# Fitting a nanobody to a peroxiredoxin

Our target was a protein identified as a peroxiredoxin. The site was a largely helical surface bordered by loops, with hydrophobic side chains alongside polar and charged ones. The binder was a nanobody of 118 residues. Every structure and binding outcome here was a computational prediction, and none came from an experiment.

Target sequence: MSKLAIIVREDAYDRILTPLAFAYLGTASDMEVDMLFVNWAAKILTKGGAENLKVSQEHEGSDEMVKAKVAEAGLSTDIYENIKTLKATGKVRMYVCSLAASIFGVTRENLVPEAEDIVGATWFLLEKAEKADTVLTF

Starting nanobody: QVQLQESGGGLVQAGGSLRLSCAASGSNVSTNVMGWYRQAPGKEREFVAAILGTDFTNYADSVKGRFTISRDNAKNTVYLQMNSLKPEDTAVYYCAVQRLRDPTKRYWGQGTQVTVSS

Modelled complex:
Amino acid sequence: MSKLAIIVREDAYDRILTPLAFAYLGTASDMEVDMLFVNWAAKILTKGGAENLKVSQEHEGSDEMVKAKVAEAGLSTDIYENIKTLKATGKVRMYVCSLAASIFGVTRENLVPEAEDIVGATWFLLEKAEKADTVLTF
Amino acid sequence: QVQLQESGGGLVQAGGSLRLSCAASGSNVSTNVMGWYRQAPGKEREFVAAILGTDFTNYADSVKGRFTISRDNAKNTVYLQMNSLKPEDTAVYYCAVQRLRDPTKRYWGQGTQVTVSS
Repeated sequence: MSKLAIIVREDAYDRILTPLAFAYLGTASDMEVDMLFVNWAAKILTKGGAENLKVSQEHEGSDEMVKAKVAEAGLSTDIYENIKTLKATGKVRMYVCSLAASIFGVTRENLVPEAEDIVGATWFLLEKAEKADTVLTF
Repeated sequence: QVQLQESGGGLVQAGGSLRLSCAASGSNVSTNVMGWYRQAPGKEREFVAAILGTDFTNYADSVKGRFTISRDNAKNTVYLQMNSLKPEDTAVYYCAVQRLRDPTKRYWGQGTQVTVSS
């Protein structure tokens, strides 16, 4: 079974769509998908953290248009619903980087149940990314 | 209610080309992950290609550069263009749909035979 590693850096509503889309594509391609949420994206995996995400600053004001297009593409417009759906496949594992967790206040207590754990970047690099057939960064 | 009908299979010489079609009903190709799989005699069904939306594609290593998945939303149809065919591409080819809202389930067509002779 092929392995896909995805690094997610950004929490803007429009910018997280692509890593989610690749995760869905991975599930349909008989891949195992490991995702590491770093930087501001780490907060997405906290309880309530995927709510009320705004589009990126350069596209300010487009939130309703983007949500309409997301729905047309068949994705839930609720980012947390997509996280739950991907986890439910049994093929997608989502992690928070420990440095980002320290900086942005992510703890094991405030993680959503769909998140696997808070992990070190070196652990992810050696155990997931280096063993992956494809590594994508968003 | 999702129904998938493959067509375009047949017998072709090595080095030749075929274009497979998959007409979908009961679901829009534009709102799902659509894929092609194949199963050679005595082997497990294996992934060939998948498409999400218009531009997100993935291919098995064995077909990269030779096969192209695409879609036509107006006809609700997905295609697999198969070029530079080899005898090892001989298989029954299946169209599949995986709904984005329930990716734990995959729906299959009946399959179309592709035979590549040397």

Numbering ran sequentially along each chain, without an antibody scheme.

At the start, the nanobody's CDR1 loop met target Ala28, Ala73 and Gly74, while CDR2 lay along the helix bearing target Ala21, Phe22 and Leu25. CDR3 reached target Tyr24, Thr27, Asp30 and their neighbours. Binder Tyr37 and Phe47 contributed from the framework.

## Val33Ile

We began with Val33Ile in CDR1, which brought a large predicted gain. Valine had rested against target Ala28; isoleucine kept that contact and also reached target Tyr24. Nearby, binder Phe47 picked up target Ala28. One extra carbon probably filled a hydrophobic gap beside the tyrosine ring while preserving valine's branched shape. This candidate became the best design so far.

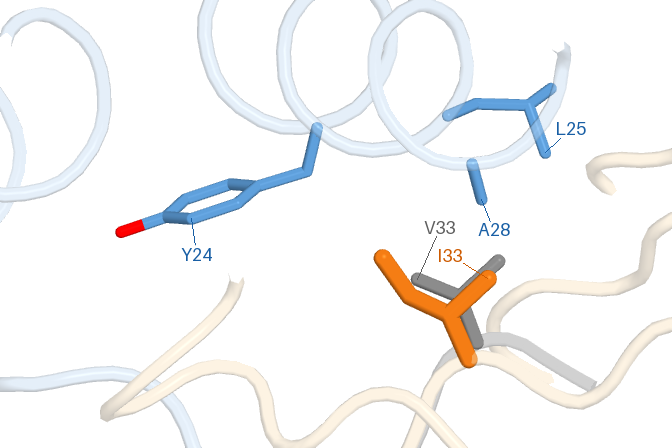
Val33Ile, with the old side chain in gray, the new one in orange, and target Tyr24, Leu25 and Ala28 in blue. Here and below, any dashes link polar atoms that lie close in one sampled model; the text goes by what most predictions agree on, which may be fewer bonds.

## Ile33Asn, Asn58Ala, Leu100Ile and Pro103Ala

Together, these edits were predicted to impair binding severely, and no reliable pose emerged. Ile33Asn put a polar amide where hydrocarbon had met target Tyr24 and Ala28, and Asn58Ala removed the group that hydrogen-bonded to target Ser29. The CDR3 edits reshaped residues facing target Leu75 and Thr85. Any of these could have mattered, and none was kept.

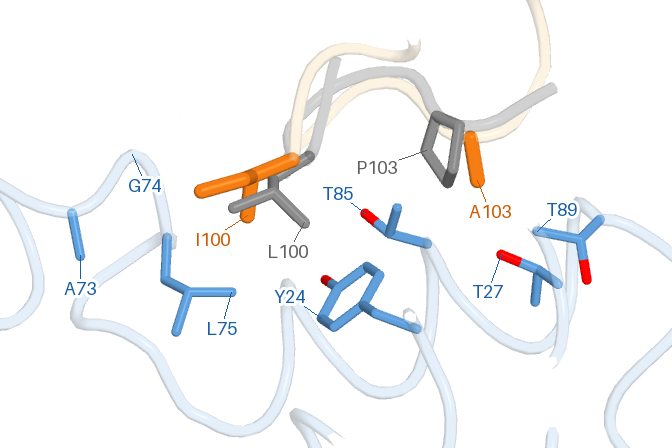
Leu100Ile and Pro103Ala, laid onto the earlier design's pose, near target Tyr24, Leu75, Thr85 and Thr89.

## Ser30Gln, Phe56Leu, Asn58Ser and Arg101Tyr

This candidate was computed to be strongly unfavorable and was dropped, its placement uncertain. Binder Ser30 and Arg101 had only grazed the target, whereas Phe56 had covered target Ala21 and Phe22, and Asn58 had engaged target Leu25 and Ser29. Shrinking those two CDR2 side chains was a plausible cause, though neither edit was isolated.

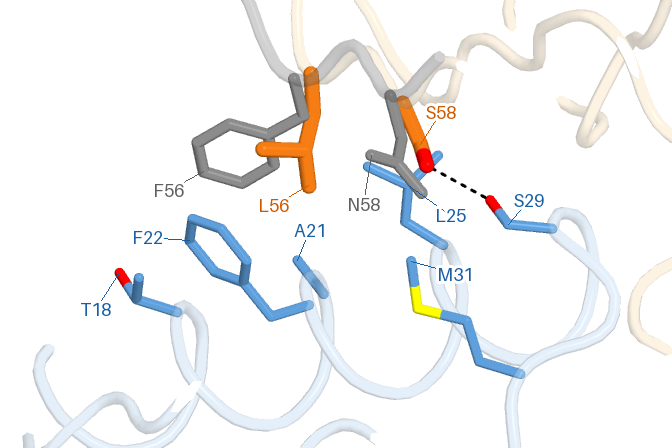
Phe56Leu and Asn58Ser beside target Ala21, Phe22, Leu25 and Ser29.

## Ile33Thr, Ile51Arg, Asn58Gly and Leu100Tyr

A large predicted loss followed these edits, with no dependable pose to inspect. Threonine offered less hydrocarbon to target Tyr24, arginine introduced charge near target Leu25, and glycine had no side chain for target Ser29. Tyrosine may also have crowded the space by target Gly74 and Leu75. The best design so far still carried only Val33Ile.

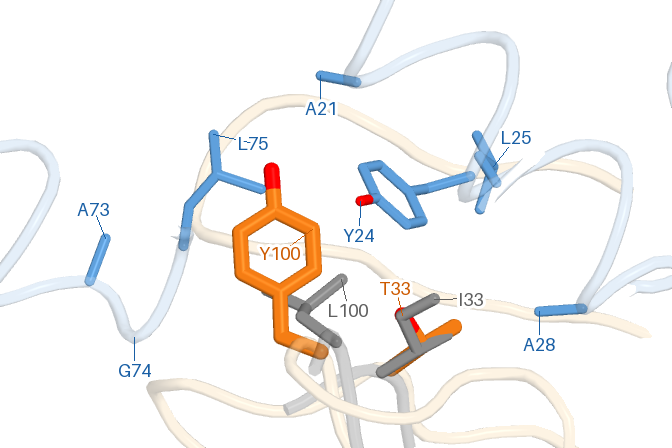
Leu100Tyr and Ile33Thr with target Tyr24, Ala28, Gly74 and Leu75.

## Arg101Ile

On its own, Arg101Ile in CDR3 was predicted to be damaging. Arginine had brushed target Gly74 and Thr85, and isoleucine brushed only Gly74. Such faint contacts did not explain the loss. Arginine stayed.

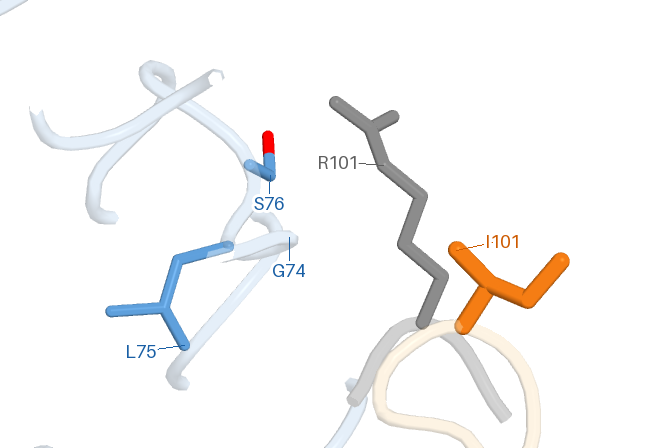
Arg101Ile near target Gly74, Leu75 and Ser76.

## Phe56Ile

Phe56Ile in CDR2 was predicted to impair binding. The phenylalanine ring had spanned target Ala21 and Phe22, but isoleucine held only Phe22. Both side chains were hydrophobic, so the difference probably lay in shape and reach, with a broad ring covering more of the helix. Phenylalanine was retained.

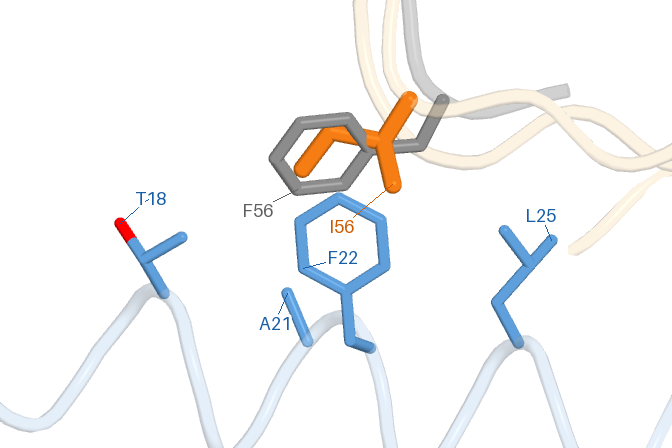
Phe56Ile facing target Thr18, Ala21, Phe22 and Leu25.

## Ile51Ser, Leu52Pro, Asn58Ser and Leu100Phe

This combination produced a steep predicted loss and could not be placed with confidence. Binder Ile51, Leu52 and Asn58 had lain along target Ala21, Leu25 and Ser29. The serines offered less surface, and proline may have distorted CDR2. Phenylalanine also added bulk where binder Leu100 had fitted against target Tyr24. Nothing was carried forward.

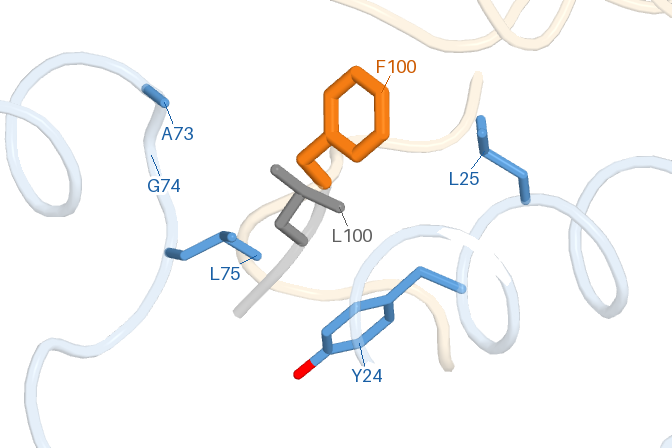
Leu100Phe among target Tyr24, Leu25, Ala73, Gly74 and Leu75.

## Ala50Thr, Thr57Tyr and Asn58Leu

These CDR2 edits were predicted to improve binding. At binder position 58, leucine gave up asparagine's hydrogen bond to target Ser29, kept contact with Leu25 and reached Met31. At position 50, where alanine had hardly met the target, threonine settled against target Ala28 and Ser29 and supplied its own hydrogen bond to Ser29.

The serine had thus changed partners, which plausibly let position 58 turn hydrophobic at little cost. Binder Tyr57, like the threonine before it, only skimmed target Leu25. Among other shifts, binder Phe47 gained a backbone hydrogen bond to target Asp30 while losing target Ala28. The credit belonged to the set, which became part of the best design so far.

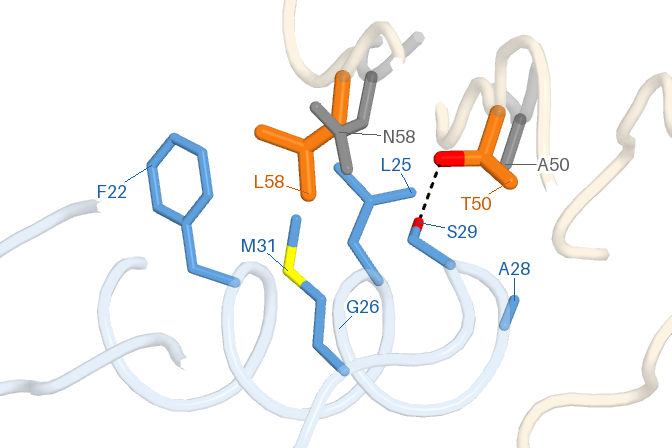
Asn58Leu and Ala50Thr beside target Leu25, Ala28, Ser29 and Met31.

## Ile33Val, Thr50Ala, Phe56Leu and Leu58Arg

These edits were predicted to be highly damaging. Valine lost target Tyr24 and Leu25, alanine lost the hydrogen bond to target Ser29, and leucine fell short of target Thr18. Arginine made a hydrogen bond to target Ser2 and lay against Ser29 and Met31, but left Leu25. New contacts, including a hydrogen bond from binder Tyr37 to target Asp30, apparently could not repay the lost packing. The candidate was discarded.

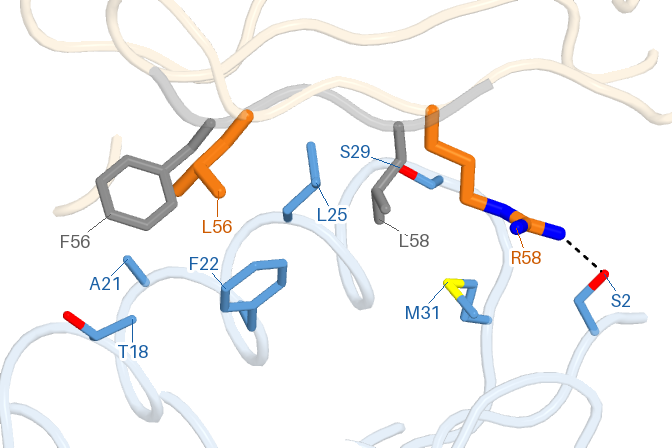
Leu58Arg and Phe56Leu with target Ser2, Thr18, Phe22, Leu25 and Met31.

## Asn28Ile

Asn28Ile in CDR1 was predicted to be tolerated, leaving binding about unchanged. Neither side chain made lasting contact with the target, which probably accounted for the indifference. The best design so far kept its asparagine.

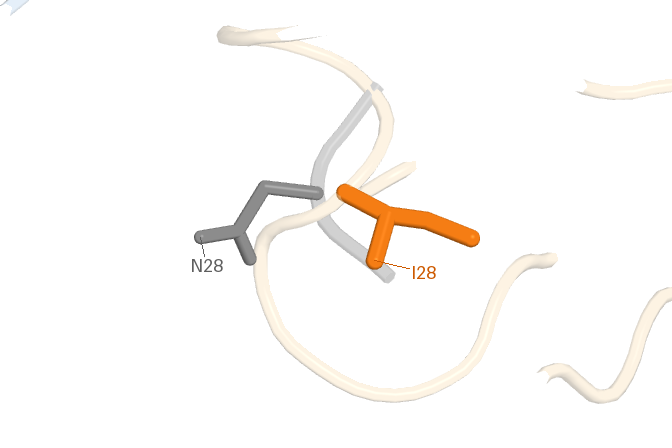
Asn28Ile, with no target residue close enough to be drawn.

## Asn28Ile, Ser30Arg, Tyr57Thr and Arg99Tyr

This set was computed to be favorable. Binder Ser30 had merely grazed target Ala73, while the longer arginine donated a hydrogen bond to the backbone of target Glu72. Next door, binder Thr31 gained contact with target Gly74. Binder positions 28 and 99 still had no stable partner, and position 57 stayed marginal beside target Leu25.

A firmer hold by CDR1 on that target loop was the most visible explanation, although Ser30Arg was never tried alone. All four edits entered the best design so far.

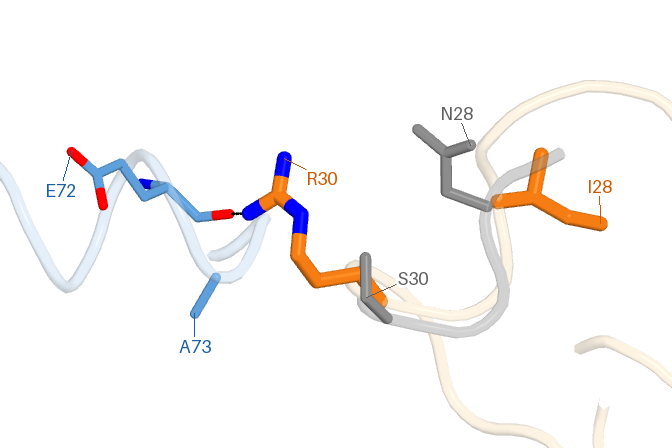
Ser30Arg and Asn28Ile, shown with target Glu72 and Ala73.

## Gly53Leu, Asp55Gly and Phe56Ile

A large predicted loss came with these CDR2 edits, and the pose was unresolved. Binder Phe56 had been covering target Thr18, Ala21, Phe22 and Leu25, and isoleucine there had already been computed to be unfavorable. Binder Gly53 and Asp55 had no persistent contacts, but removing one glycine and adding another may have changed the loop's shape. The edits were left behind.

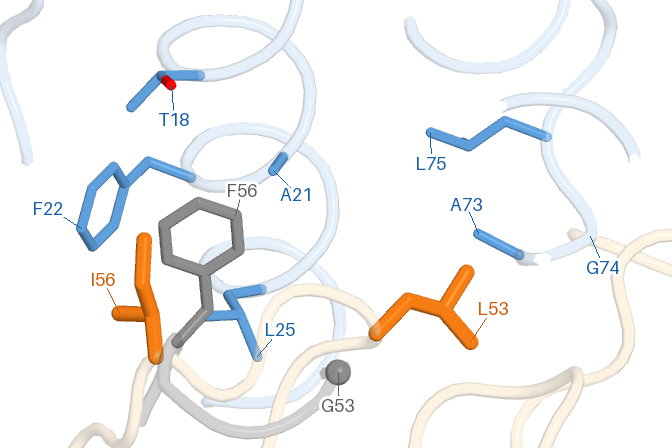
Phe56Ile and Gly53Leu, laid onto the earlier design's pose, with target Thr18, Ala21, Phe22, Leu25 and Ala73.

## Thr31His, Thr50Met, Arg101Asn and Pro103His

This candidate was predicted to impair binding greatly, and it had no trustworthy pose. Histidines replaced compact binder residues, Thr31 against target Ala73 and Gly74, and Pro103 against target Thr85 and Thr89. Methionine lacked threonine's hydroxyl for target Ser29, and asparagine shortened the side chain that had reached target Ser76. Crowding and lost contacts may both have contributed. The best design so far stood.

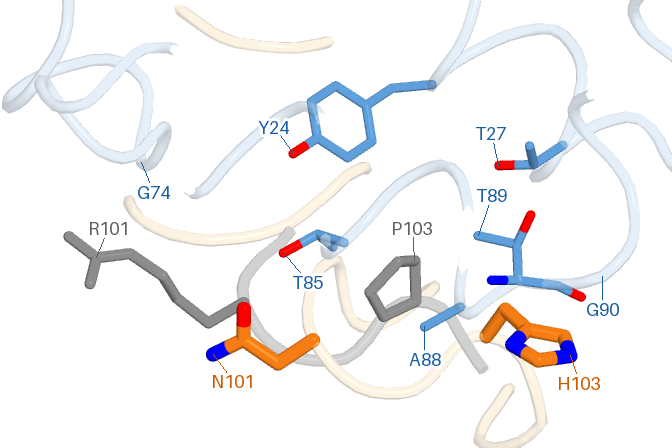
Pro103His and Arg101Asn near target Tyr24, Gly74, Thr85 and Thr89.

## Arg30Asn, Leu52Val, Phe56Leu and Leu100Ser

These edits were computed to be very unfavorable, with no convincing arrangement of the complex. Each shortened a contacting side chain: Arg30 had reached target Glu72, Leu52 and Phe56 had shared target Ala21 and Leu25, and Leu100 had nestled against target Tyr24, Gly74 and Leu75. All three binder loops probably loosened at once, and the candidate was set aside.

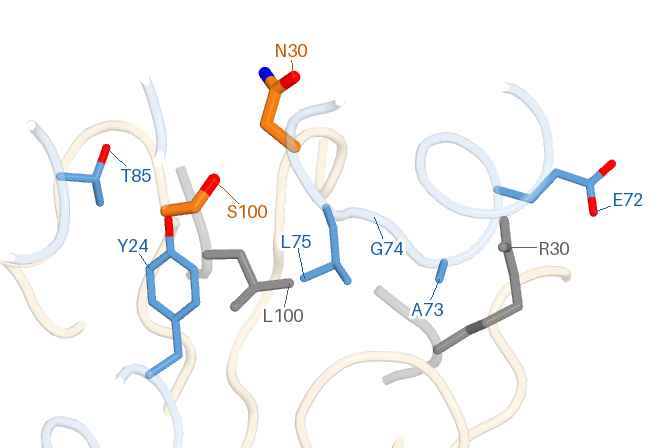
Leu100Ser and Arg30Asn with target Tyr24, Glu72, Gly74 and Leu75.

## Gln98Leu, Pro103Gln and Arg106Phe

Changing these CDR3 residues gave a heavy predicted loss and left the pose in doubt. Binder Gln98 had hydrogen-bonded to target Thr27, while Arg106 had bonded to that residue's backbone and formed a salt bridge with target Asp30. Leucine and phenylalanine side chains could supply none of this, a likely cost, though replacing proline against target Thr85 and Thr89 may also have mattered. None was adopted.

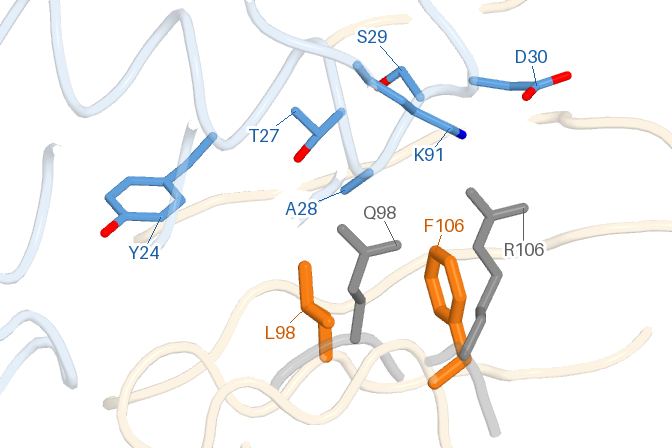
Arg106Phe and Gln98Leu beside target Thr27, Ala28, Asp30 and Lys91.

## The resulting design

The best design overall differed from the start by Asn28Ile, Ser30Arg, Val33Ile, Ala50Thr, Asn58Leu and Arg99Tyr, with position 57 back at threonine. It showed a large predicted gain over the starting nanobody and a confidently modelled interface.

Final sequence: QVQLQESGGGLVQAGGSLRLSCAASGSIVRTNIMGWYRQAPGKEREFVATILGTDFTLYADSVKGRFTISRDNAKNTVYLQMNSLKPEDTAVYYCAVQYLRDPTKRYWGQGTQVTVSS

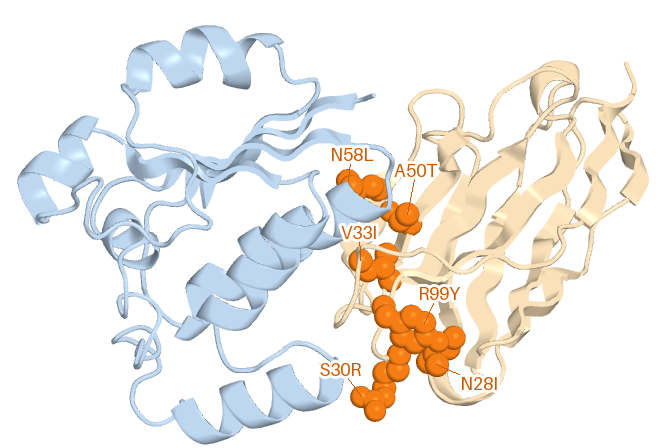
The whole final complex, with the target in pale blue, the binder in pale orange and side chains that differed from the start as orange spheres.

## What this target wanted

The predictions favored close hydrophobic coverage of the target helix from Thr18 to Ala28. Single edits gave the clearest evidence: isoleucine over valine at binder position 33, reaching target Tyr24, and phenylalanine over isoleucine at 56. Binder leucines at 52, 58 and 100 completed that surface.

Around it, the favored design placed polar partners: binder Thr50 for target Ser29, Arg30 for the backbone of target Glu72, Gln98 for target Thr27, and Arg106 for target Asp30. Support for these, for the leucines and for compact binder Thr31 and Pro103 came only from contacts and grouped edits. Arginine was preferred to isoleucine at binder position 101 for unclear reasons, while position 28 accepted asparagine or isoleucine.

The predictions argued against combinations that shrank the hydrophobic side chains or made them polar, added bulk at compact contacts, disturbed CDR2 with proline or glycine changes, or removed hydrogen bonds without supplying another partner.